# Reading a minibinder's interface with a DUF2190 family protein

The target is a DUF2190 family protein from Hyphomicrobiales.

Target sequence: MPTSFHNKVSLQGFHFEDSLFTFKLANGITKADEGKAVAFGAAANTVKLVGDGDAIIGRLEVVEDRKVEGQLVGTVALRFINTLPKGAGETITIGQSVCGDGTAGAVRAKVVADDDYGKYNIVVEVLATEVVVAQV

Starting binder: SLSPMEAPEKLIGAIIKDAKALVKKEFPGKLSKQEARELIVNGILKYMGMGMNDKDEIVREIKKDIEEYLQ

A model of the two together, with the target as the first chain:
């Protein structure tokens, strides 16, 4: 059973299919970037890989190169419980919130935490090169 | 200055650790990793959102939620 359909348990009542949105992708993003954290890009309806200190809007799930239309688009999960790349040399612990790291699309623990602008997120597991983050 | 969210991070981390241990001990093989993560996180947000601030109390309520999910 996909966890995205357990509305009986969720305080917030979201389903994963309700959290998937299509965005234009900043130039340079490829299928190799699937699973990385994204932030709003400069252009309308566009996301980029997170940079240092960026609020995470979502996780890049699918990259589509729509060659006929000349458009690079991606499916972004705005709510998720899944892996994000951990910035090299970063110390992240369970219970912390994350933001973008200096490595594009990777994350680090927030050190300036008065951000009410973004979605709330929580580290639930720490792995060697990734962290599992809940953004619900 | 510290935000209200920074003060709860240690509590949230402790709840997550204890709830994961609970799942392993009392519900072995009953939940996928993703199911456990979702039940734990949703429980934390629900019970802390209701004003609970005691780790053991929150973990007990998460256990009840897991039992309901599995029945």
């Amino acid at each position: 059973m996909p966890t995205s359909f357990h509305n009986k348990v969720s305080l917030q009542g979201f389903h994963f299919e309700d959290s998937l949105f299509t965005f234009k992708l900043a130039n340079g993003i490829t299928k190799a970037d699937e699973g990385k954290a994204v932030a709003f890009g400069a252009a309308a309806n566009t996301v980029k890989l997170v940079g240092d200190g960026d609020a995470i809007i979502g996780r890049l799930e699918v990259v589509e190169d729509r060659k006929v239309e000349g458009q690079l688009v991606g499916t972004v999960a705005l709510r998720f419980i899944n892996t994000l790349p951990k910035g090299a040399g970063e110390t992240i612990t369970i219970g912390q919130s994350v933001c973008g790291d200096g490595t594009a699309g990777a994350v680090r623990a927030k050190v300036v935490a008065d951000d009410d602008y973004g979605k709330y997120n929580i580290v639930v597991e720490v792995l060697a090169t990734e962290v599992v983050v809940a953004q619900v | 200055s510290l935000s209200p969210m920074e003060a709860p991070e240690k509590l949230i981390g402790a709840i997550i650790k204890d709830a994961k241990a609970l799942v392993k001990k009392e519900f072995p093989g009953k939940l996928s990793k993703q199911e456990a993560r979702e039940l734990i996180v949703n429980g934390i947000l629900k019970y802390m959102g209701m004003g609970m601030n005691d780790k053991d109390e929150i973990v007990r309520e998460i256990k009840k939620d897991i039992e309901e999910y599995l029945q």

All structures and binding effects here are computed by a model, not measured.

## I16R+Q34L

Is predicted binding preserved, improved or reduced following I16R+Q34L?

Result: Sharply reduced.

In the starting binder, Ile16 on helix 1 rests against the target's Ile94 and Val124, while Gln34 on helix 2 hydrogen-bonds to the backbone of target Ile81. The variant has no reliable pose. Arginine brings charge to a greasy patch and leucine cannot make that hydrogen bond, so either could be responsible.

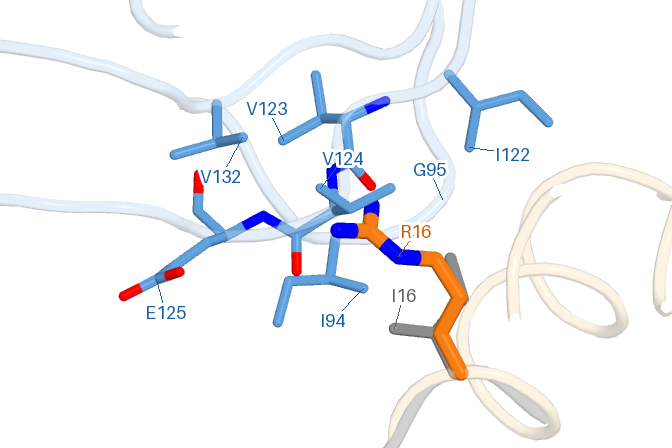
I16R overlaid on the earlier pose near Ile94 and Val124, with the old side chain gray, the new one orange and target residues blue. Throughout, dashed lines are the polar contacts of just the one model drawn; the text goes by what most predictions agree on, which may be fewer bonds.

## S3W+E9T+Q34M

Is S3W+E9T+Q34M expected to improve binding, or is it a liability?

Result: It's a major predicted liability.

The model cannot settle on a placement. Binder Ser3, in a loop, has no steady contact to lose, but Glu9 on helix 1 lies against the target's Gly95 and Gln96, which threonine may be too short to reach. Methionine also gives up the binder's Gln34 hydrogen bond.

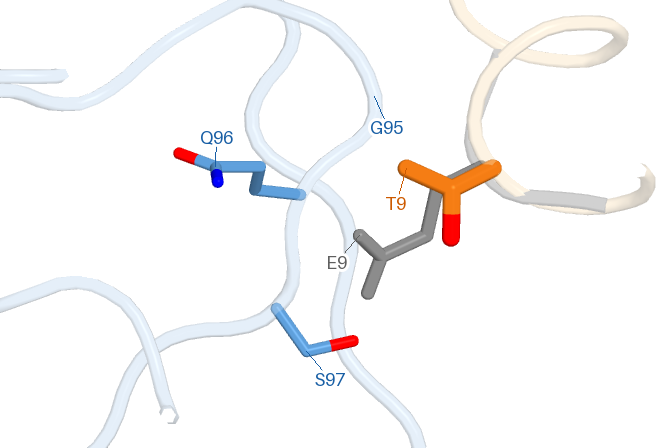
E9T overlaid on the earlier pose beside target Gly95, Gln96 and Ser97.

## R37Y

Assume R37Y is introduced. Is binding predicted to drop?

Result: No, it's predicted to rise.

Arg37 on the binder's helix 2 covers target Ile81, Val124 and Val132 and forms a salt bridge with Glu125. Tyrosine keeps those hydrophobic partners and hydrogen-bonds to Glu125 instead. Its ring probably suits this nonpolar surface better. As the pose shifts, binder Lys33 takes over the salt bridge and Gln34 loses its backbone hydrogen bond, which is evidently dispensable here. This variant becomes the baseline.

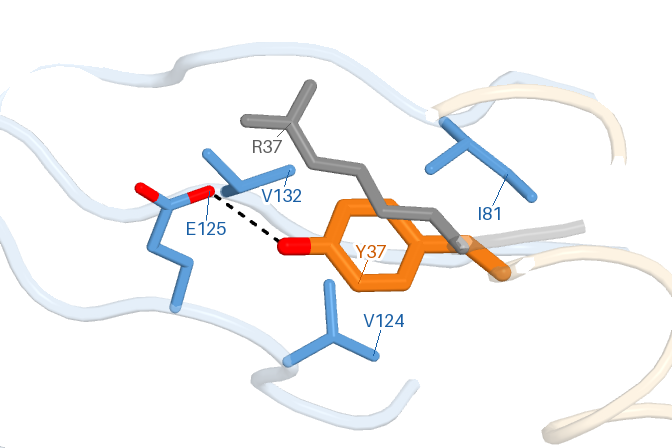
R37Y among target Ile81, Val124, Glu125 and Val132.

## G13H+K33Y

Imagine a binder that differs from the baseline only by G13H+K33Y. How would its affinity compare?

Result: Lower predicted affinity.

On helix 1, histidine leans on target Ile94, which Gly13 only grazes. On helix 2, Tyr33 touches and hydrogen-bonds to target Glu125 but gives up the salt bridge. The binder shifts, losing its Lys17 contact with target Ile94 and its Lys20 hydrogen bond to the target's Val124 backbone. Added bulk or lost charge could explain the decline.

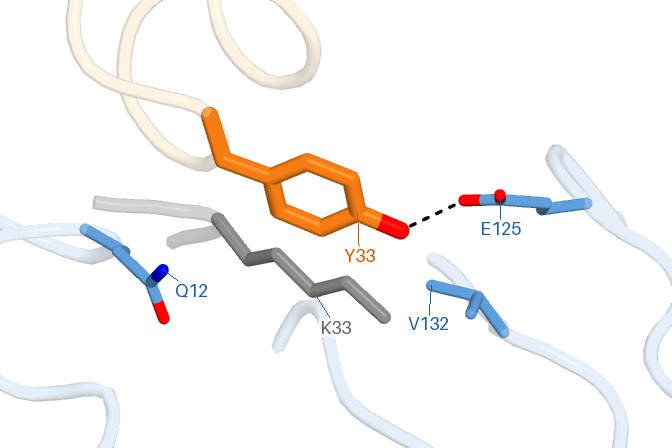
K33Y near target Gln12, Glu125 and Val132.

## P8R+K20L

Is the P8R+K20L variant predicted to strengthen or weaken binding?

Result: Predicted to strengthen it.

Both sites are on helix 1, and position 8 has no steady target contact before or after. Leu20 trades lysine's backbone hydrogen bond for a light touch on target Val124, and the pose shifts. The contacts don't explain the gain, though replacing proline may steady the helix. Both mutations join the baseline.

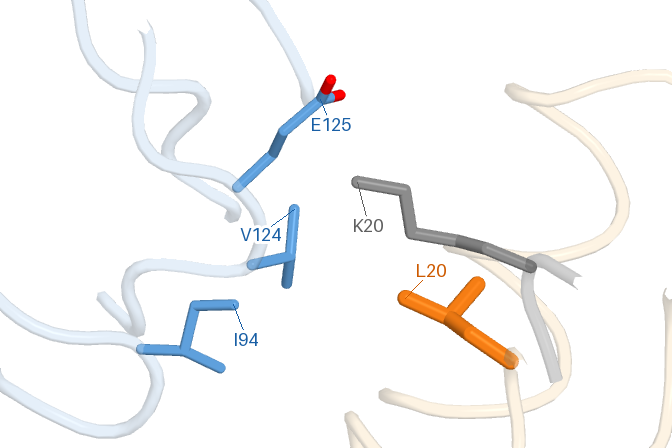
K20L near target Ile94, Val124 and Glu125.

## A21E

Following A21E, is predicted binding preserved, improved or reduced?

Result: Preserved.

Neither alanine nor glutamate at this helix 1 position engages the target, so the new charge probably just meets solvent. The baseline stays as it is.

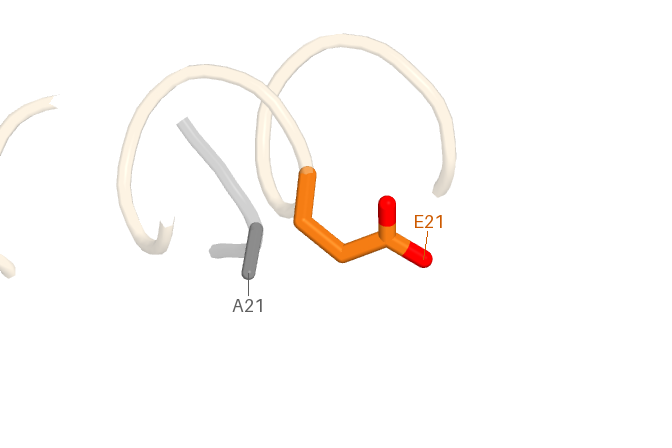
A21E, with no target residue close enough to draw.

## K33R

Does the model see K33R as an improvement or a liability?

Result: Neither; it's predicted to be neutral.

Arginine forms the same salt bridge to target Glu125 as lysine, suggesting that positive charge matters more here than exact shape. The baseline keeps Lys33.

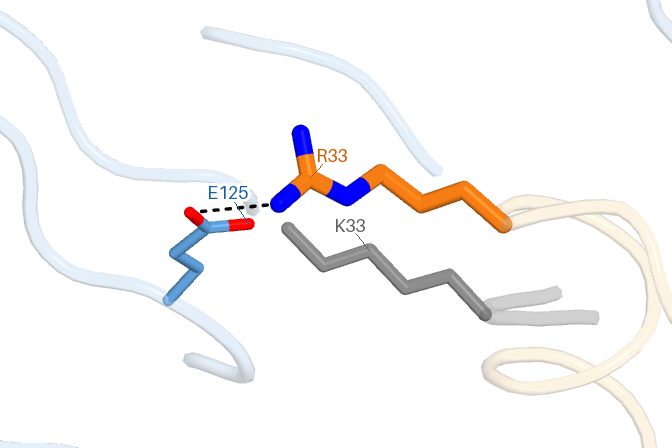
K33R beside target Glu125.

## Y69L

Suppose the binder carries Y69L. Is binding predicted to drop?

Result: No, it's predicted to stay level.

This helix 3 position makes no lasting target contact with either side chain, which fits the lack of effect. The mutation is not kept.

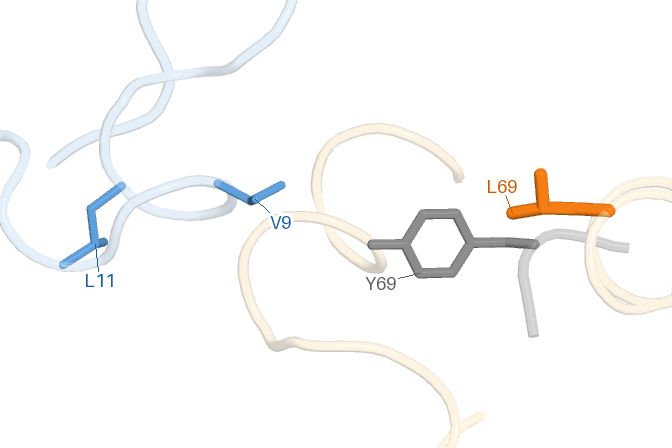
Y69L with target Val9 and Leu11 nearby.

## E9Q+G13A+K46L

Picture the baseline with only E9Q+G13A+K46L added. How would its affinity compare?

Result: Much lower predicted affinity.

Gln9 keeps glutamate's contacts with target Gly95 and Gln96, Ala13 sits more firmly on target Ile94, and position 46 on helix 2 stays clear of the target. Contacts alone don't account for the drop. Position 9 may need its charge, or position 13 may have little room for a side chain.

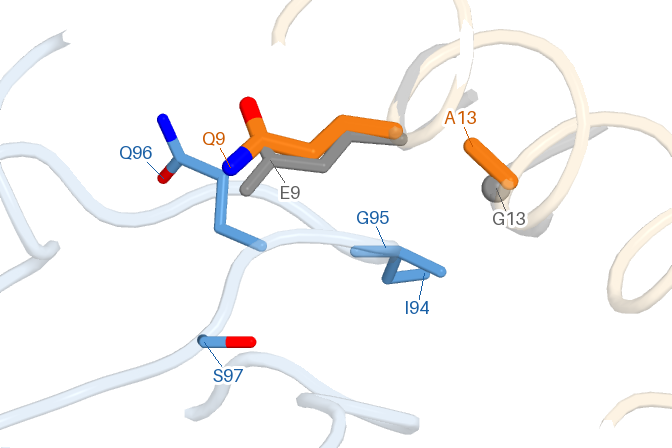
E9Q and G13A near target Ile94, Gly95, Gln96 and Ser97.

## I12M+K17M

Is I12M+K17M predicted to strengthen or weaken binding?

Result: Predicted to weaken it.

On helix 1, Ile12 fits against the target's Gly95 and Ile122. Met12 keeps Ile122 but leaves Gly95 for Tyr120 as the pose shifts. Met17 touches target Ile94, as lysine does. The compact, branched isoleucine may fit better than flexible methionine, though neither mutation is tested alone.

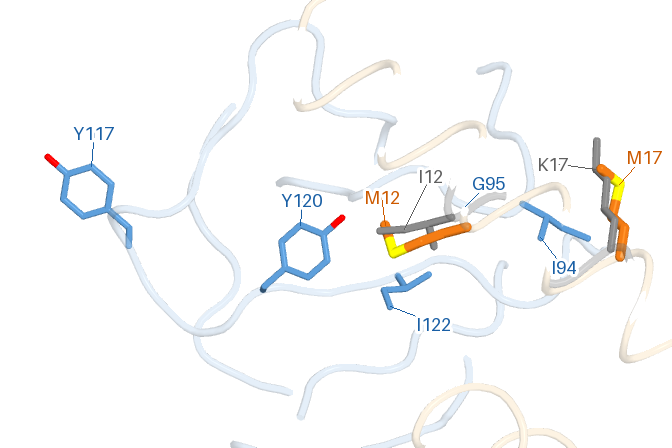
I12M and K17M near target Ile94, Gly95, Tyr120 and Ile122.

## K17L+N42H+E67K

With K17L+N42H+E67K, is predicted binding preserved, improved or reduced?

Result: Improved.

Leu17 only brushes target Ile94, a lighter contact than lysine's. Positions 42 on helix 2 and 67 on helix 3 have no steady target partner before or after. The pose shifts, but no contact explains the gain. All three mutations enter the baseline.

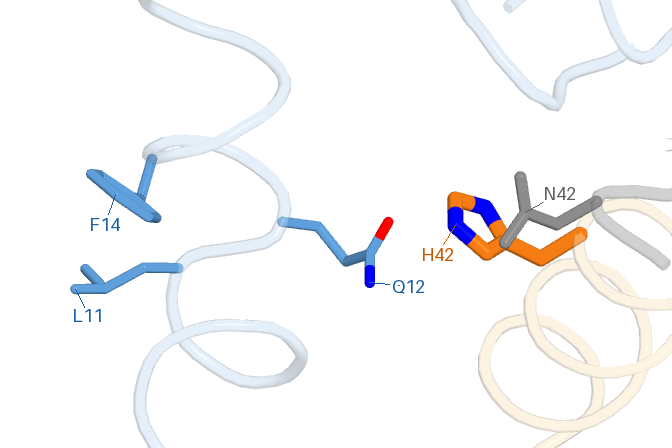
N42H near target Leu11, Gln12 and Phe14.

## S3D+E35F+Q71N

Should we expect S3D+E35F+Q71N to improve binding, or is it a liability?

Result: It's a severe predicted liability.

In the baseline, binder Ser3 grazes target Val112, while Glu35 on helix 2 and the terminal Gln71 make no steady contact. The variant yields no dependable pose. Aspartate may sit poorly beside valine, or phenylalanine may disturb helix 2, but the cause is unclear.

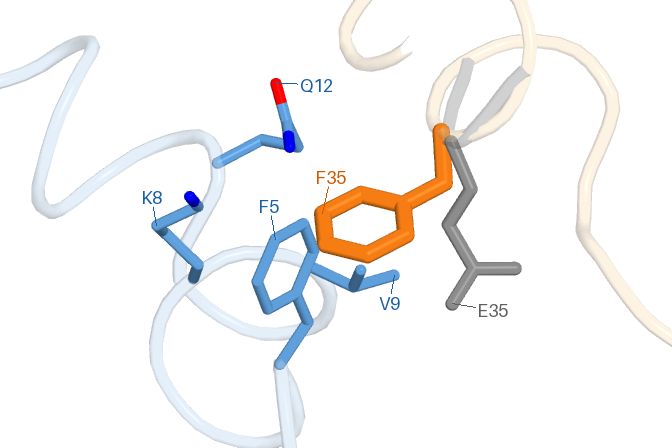
E35F overlaid on the earlier pose near target Phe5, Lys8, Val9 and Gln12.

## L17K+K33E+Y69R

Assume L17K+K33E+Y69R is introduced. Is binding predicted to drop?

Result: Yes, it's predicted to drop steeply.

No convincing pose emerges. Lys17 restores a residue that earlier baselines tolerate, and binder position 69 has no contact to lose. The likeliest cause is K33E, which would replace the salt bridge to target Glu125 with repulsion, though it is not isolated.

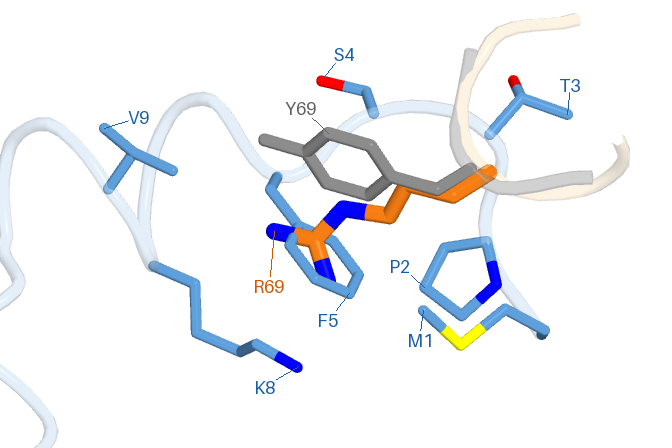
Y69R overlaid on the earlier pose near target Phe5, Lys8 and Val9.

## A7K+E35T+L45K

Imagine changing the baseline only by A7K+E35T+L45K. How would affinity compare?

Result: Far lower predicted affinity.

Binder positions 7 and 35 stay out of contact. Leu45 on helix 2 lightly touches target Ile122 and Val136, and lysine loses both. The pose shifts, breaking the packing of binder Met5 on target Val112 and binder Tyr37 on target Glu125. Losing leucine at this hydrophobic edge is a plausible cause.

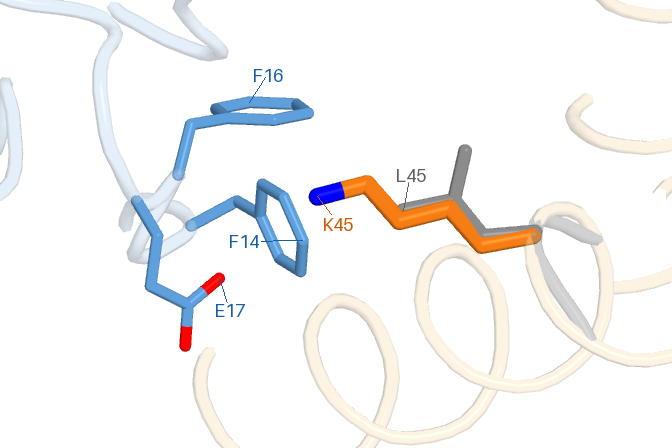
L45K near target Phe14, Phe16 and Glu17, with the old binder overlaid on the new pose.

## E6L

Is the E6L variant predicted to strengthen or weaken binding?

Result: Predicted to weaken it greatly.

Glu6 on helix 1 lies against target Val112. Leucine might seem a natural partner for valine, yet it ends up on target Tyr120 in a different pose. Glutamate may help hold the binder's orientation, while a greasy side chain invites another arrangement.

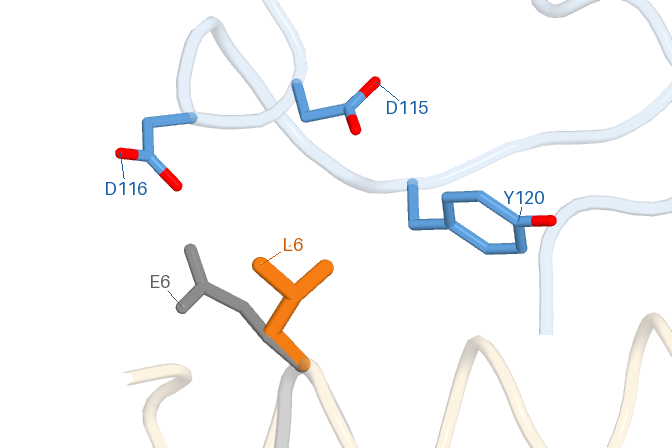
E6L near target Asp115, Asp116 and Tyr120, with the old binder overlaid on the new pose.

## V41D

Is predicted binding preserved, improved or reduced after V41D?

Result: Drastically reduced.

Val41 on helix 2 sits on Ala134, in a hydrophobic stretch of target strand. With aspartate, the model finds no trustworthy pose, probably because burying a charge against this surface is costly.

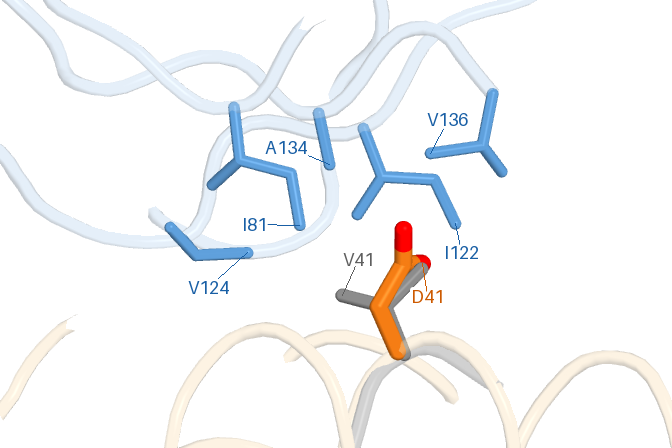
V41D overlaid on the earlier pose near target Ile81, Ile122, Val124, Ala134 and Val136.

## L45A

Is L45A predicted to improve binding, or is it a liability?

Result: It's a large predicted liability.

Alanine loses leucine's slight contacts with target Ile122 and Val136, and the binder adopts a different pose. Since the lysine variant also fares badly, this position seems to need hydrophobic bulk, perhaps partly to support the binder's own fold.

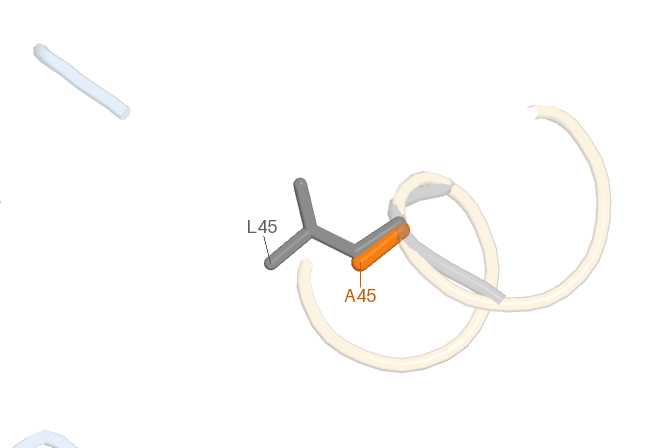
L45A with the old binder overlaid on the new pose and no target residue close enough to draw.

## K10A+A14E+N53L

Suppose K10A+A14E+N53L is introduced. Is binding predicted to drop?

Result: Yes, it's predicted to drop sharply.

Binder positions 10 and 14 on helix 1 and 53 in a loop have no steady target contact before or after. The pose shifts and binder Glu38 picks up target Phe14, but that doesn't explain the loss. Making helix 1 more negative could contribute.

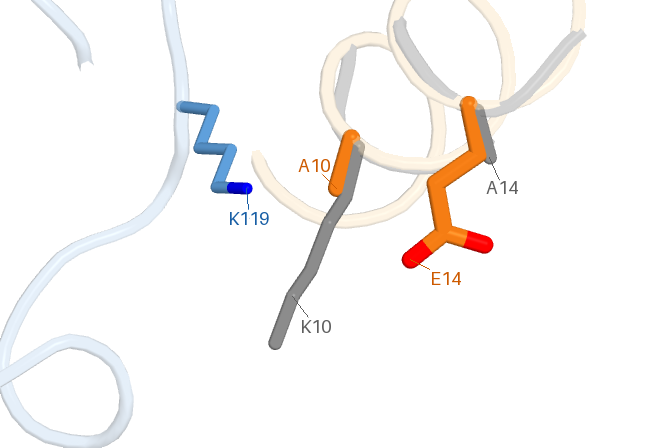
K10A and A14E near target Lys119, with the old binder overlaid on the new pose.

## E6R+E9A+L70F

Picture a binder differing from the baseline only by E6R+E9A+L70F. How would its affinity compare?

Result: Much lower predicted affinity.

In this baseline, binder Glu9 nestles against target Gly95, Gln96 and Tyr117 and hydrogen-bonds to Tyr117 and the Ser97 backbone. Alanine can make neither bond. Arg6 reverses the charge beside target Val112, while Leu70 on helix 3 has no steady contact. The variant has no reliable pose, and either glutamate's loss could be why.

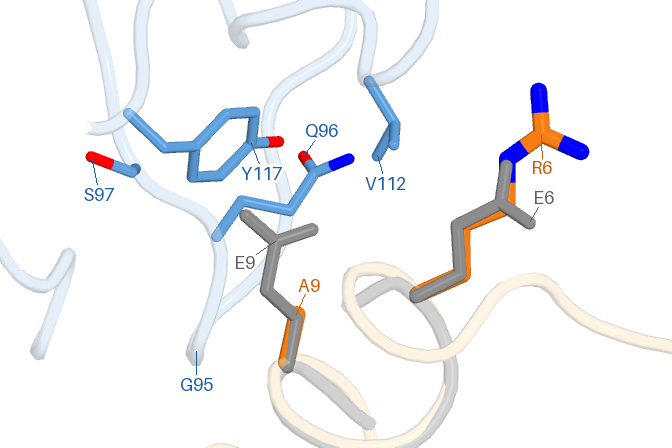
E9A and E6R overlaid on the earlier pose near target Ser97, Val112 and Tyr117.

## The best design

The best design carries P8R+K17L+K20L+R37Y+N42H+E67K. It is predicted to bind far better than the start, with a confidently modelled interface.

Final binder: SLSPMEAREKLIGAIILDALALVKKEFPGKLSKQEAYELIVHGILKYMGMGMNDKDEIVREIKKDIKEYLQ

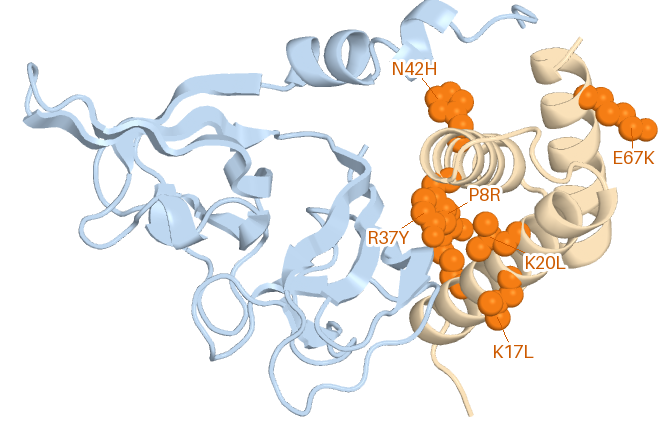
The final complex, with the target pale blue, the binder pale orange and side chains that differ from the start as orange spheres.

## What this target wants

The predictions favor two binder helices covering a hydrophobic surface, with polar contacts at its edges. On helix 1, Ile12 and Ile16 supply branched, nonpolar side chains for target Ile122, Ile94 and Val124. Met5 and Glu6 meet target Val112, and Glu9 hydrogen-bonds to target Ser97 and Tyr117.

On helix 2, the model prefers tyrosine to arginine at 37, where it covers target Ile81, Val124 and Val132 and hydrogen-bonds to Glu125. Lysine or arginine at 33 pairs with that same glutamate. Glu38 rests on target Ile81, and positions 41 and 45 appear to need nonpolar side chains such as valine and leucine.

The clearest things to avoid, each a predicted loss by itself, are aspartate at binder position 41, alanine at 45 and leucine at 6. Combined mutations also argue, less firmly, against replacing Glu9 or Ile12, enlarging Gly13, putting charge at 16 or removing the positive charge at 33.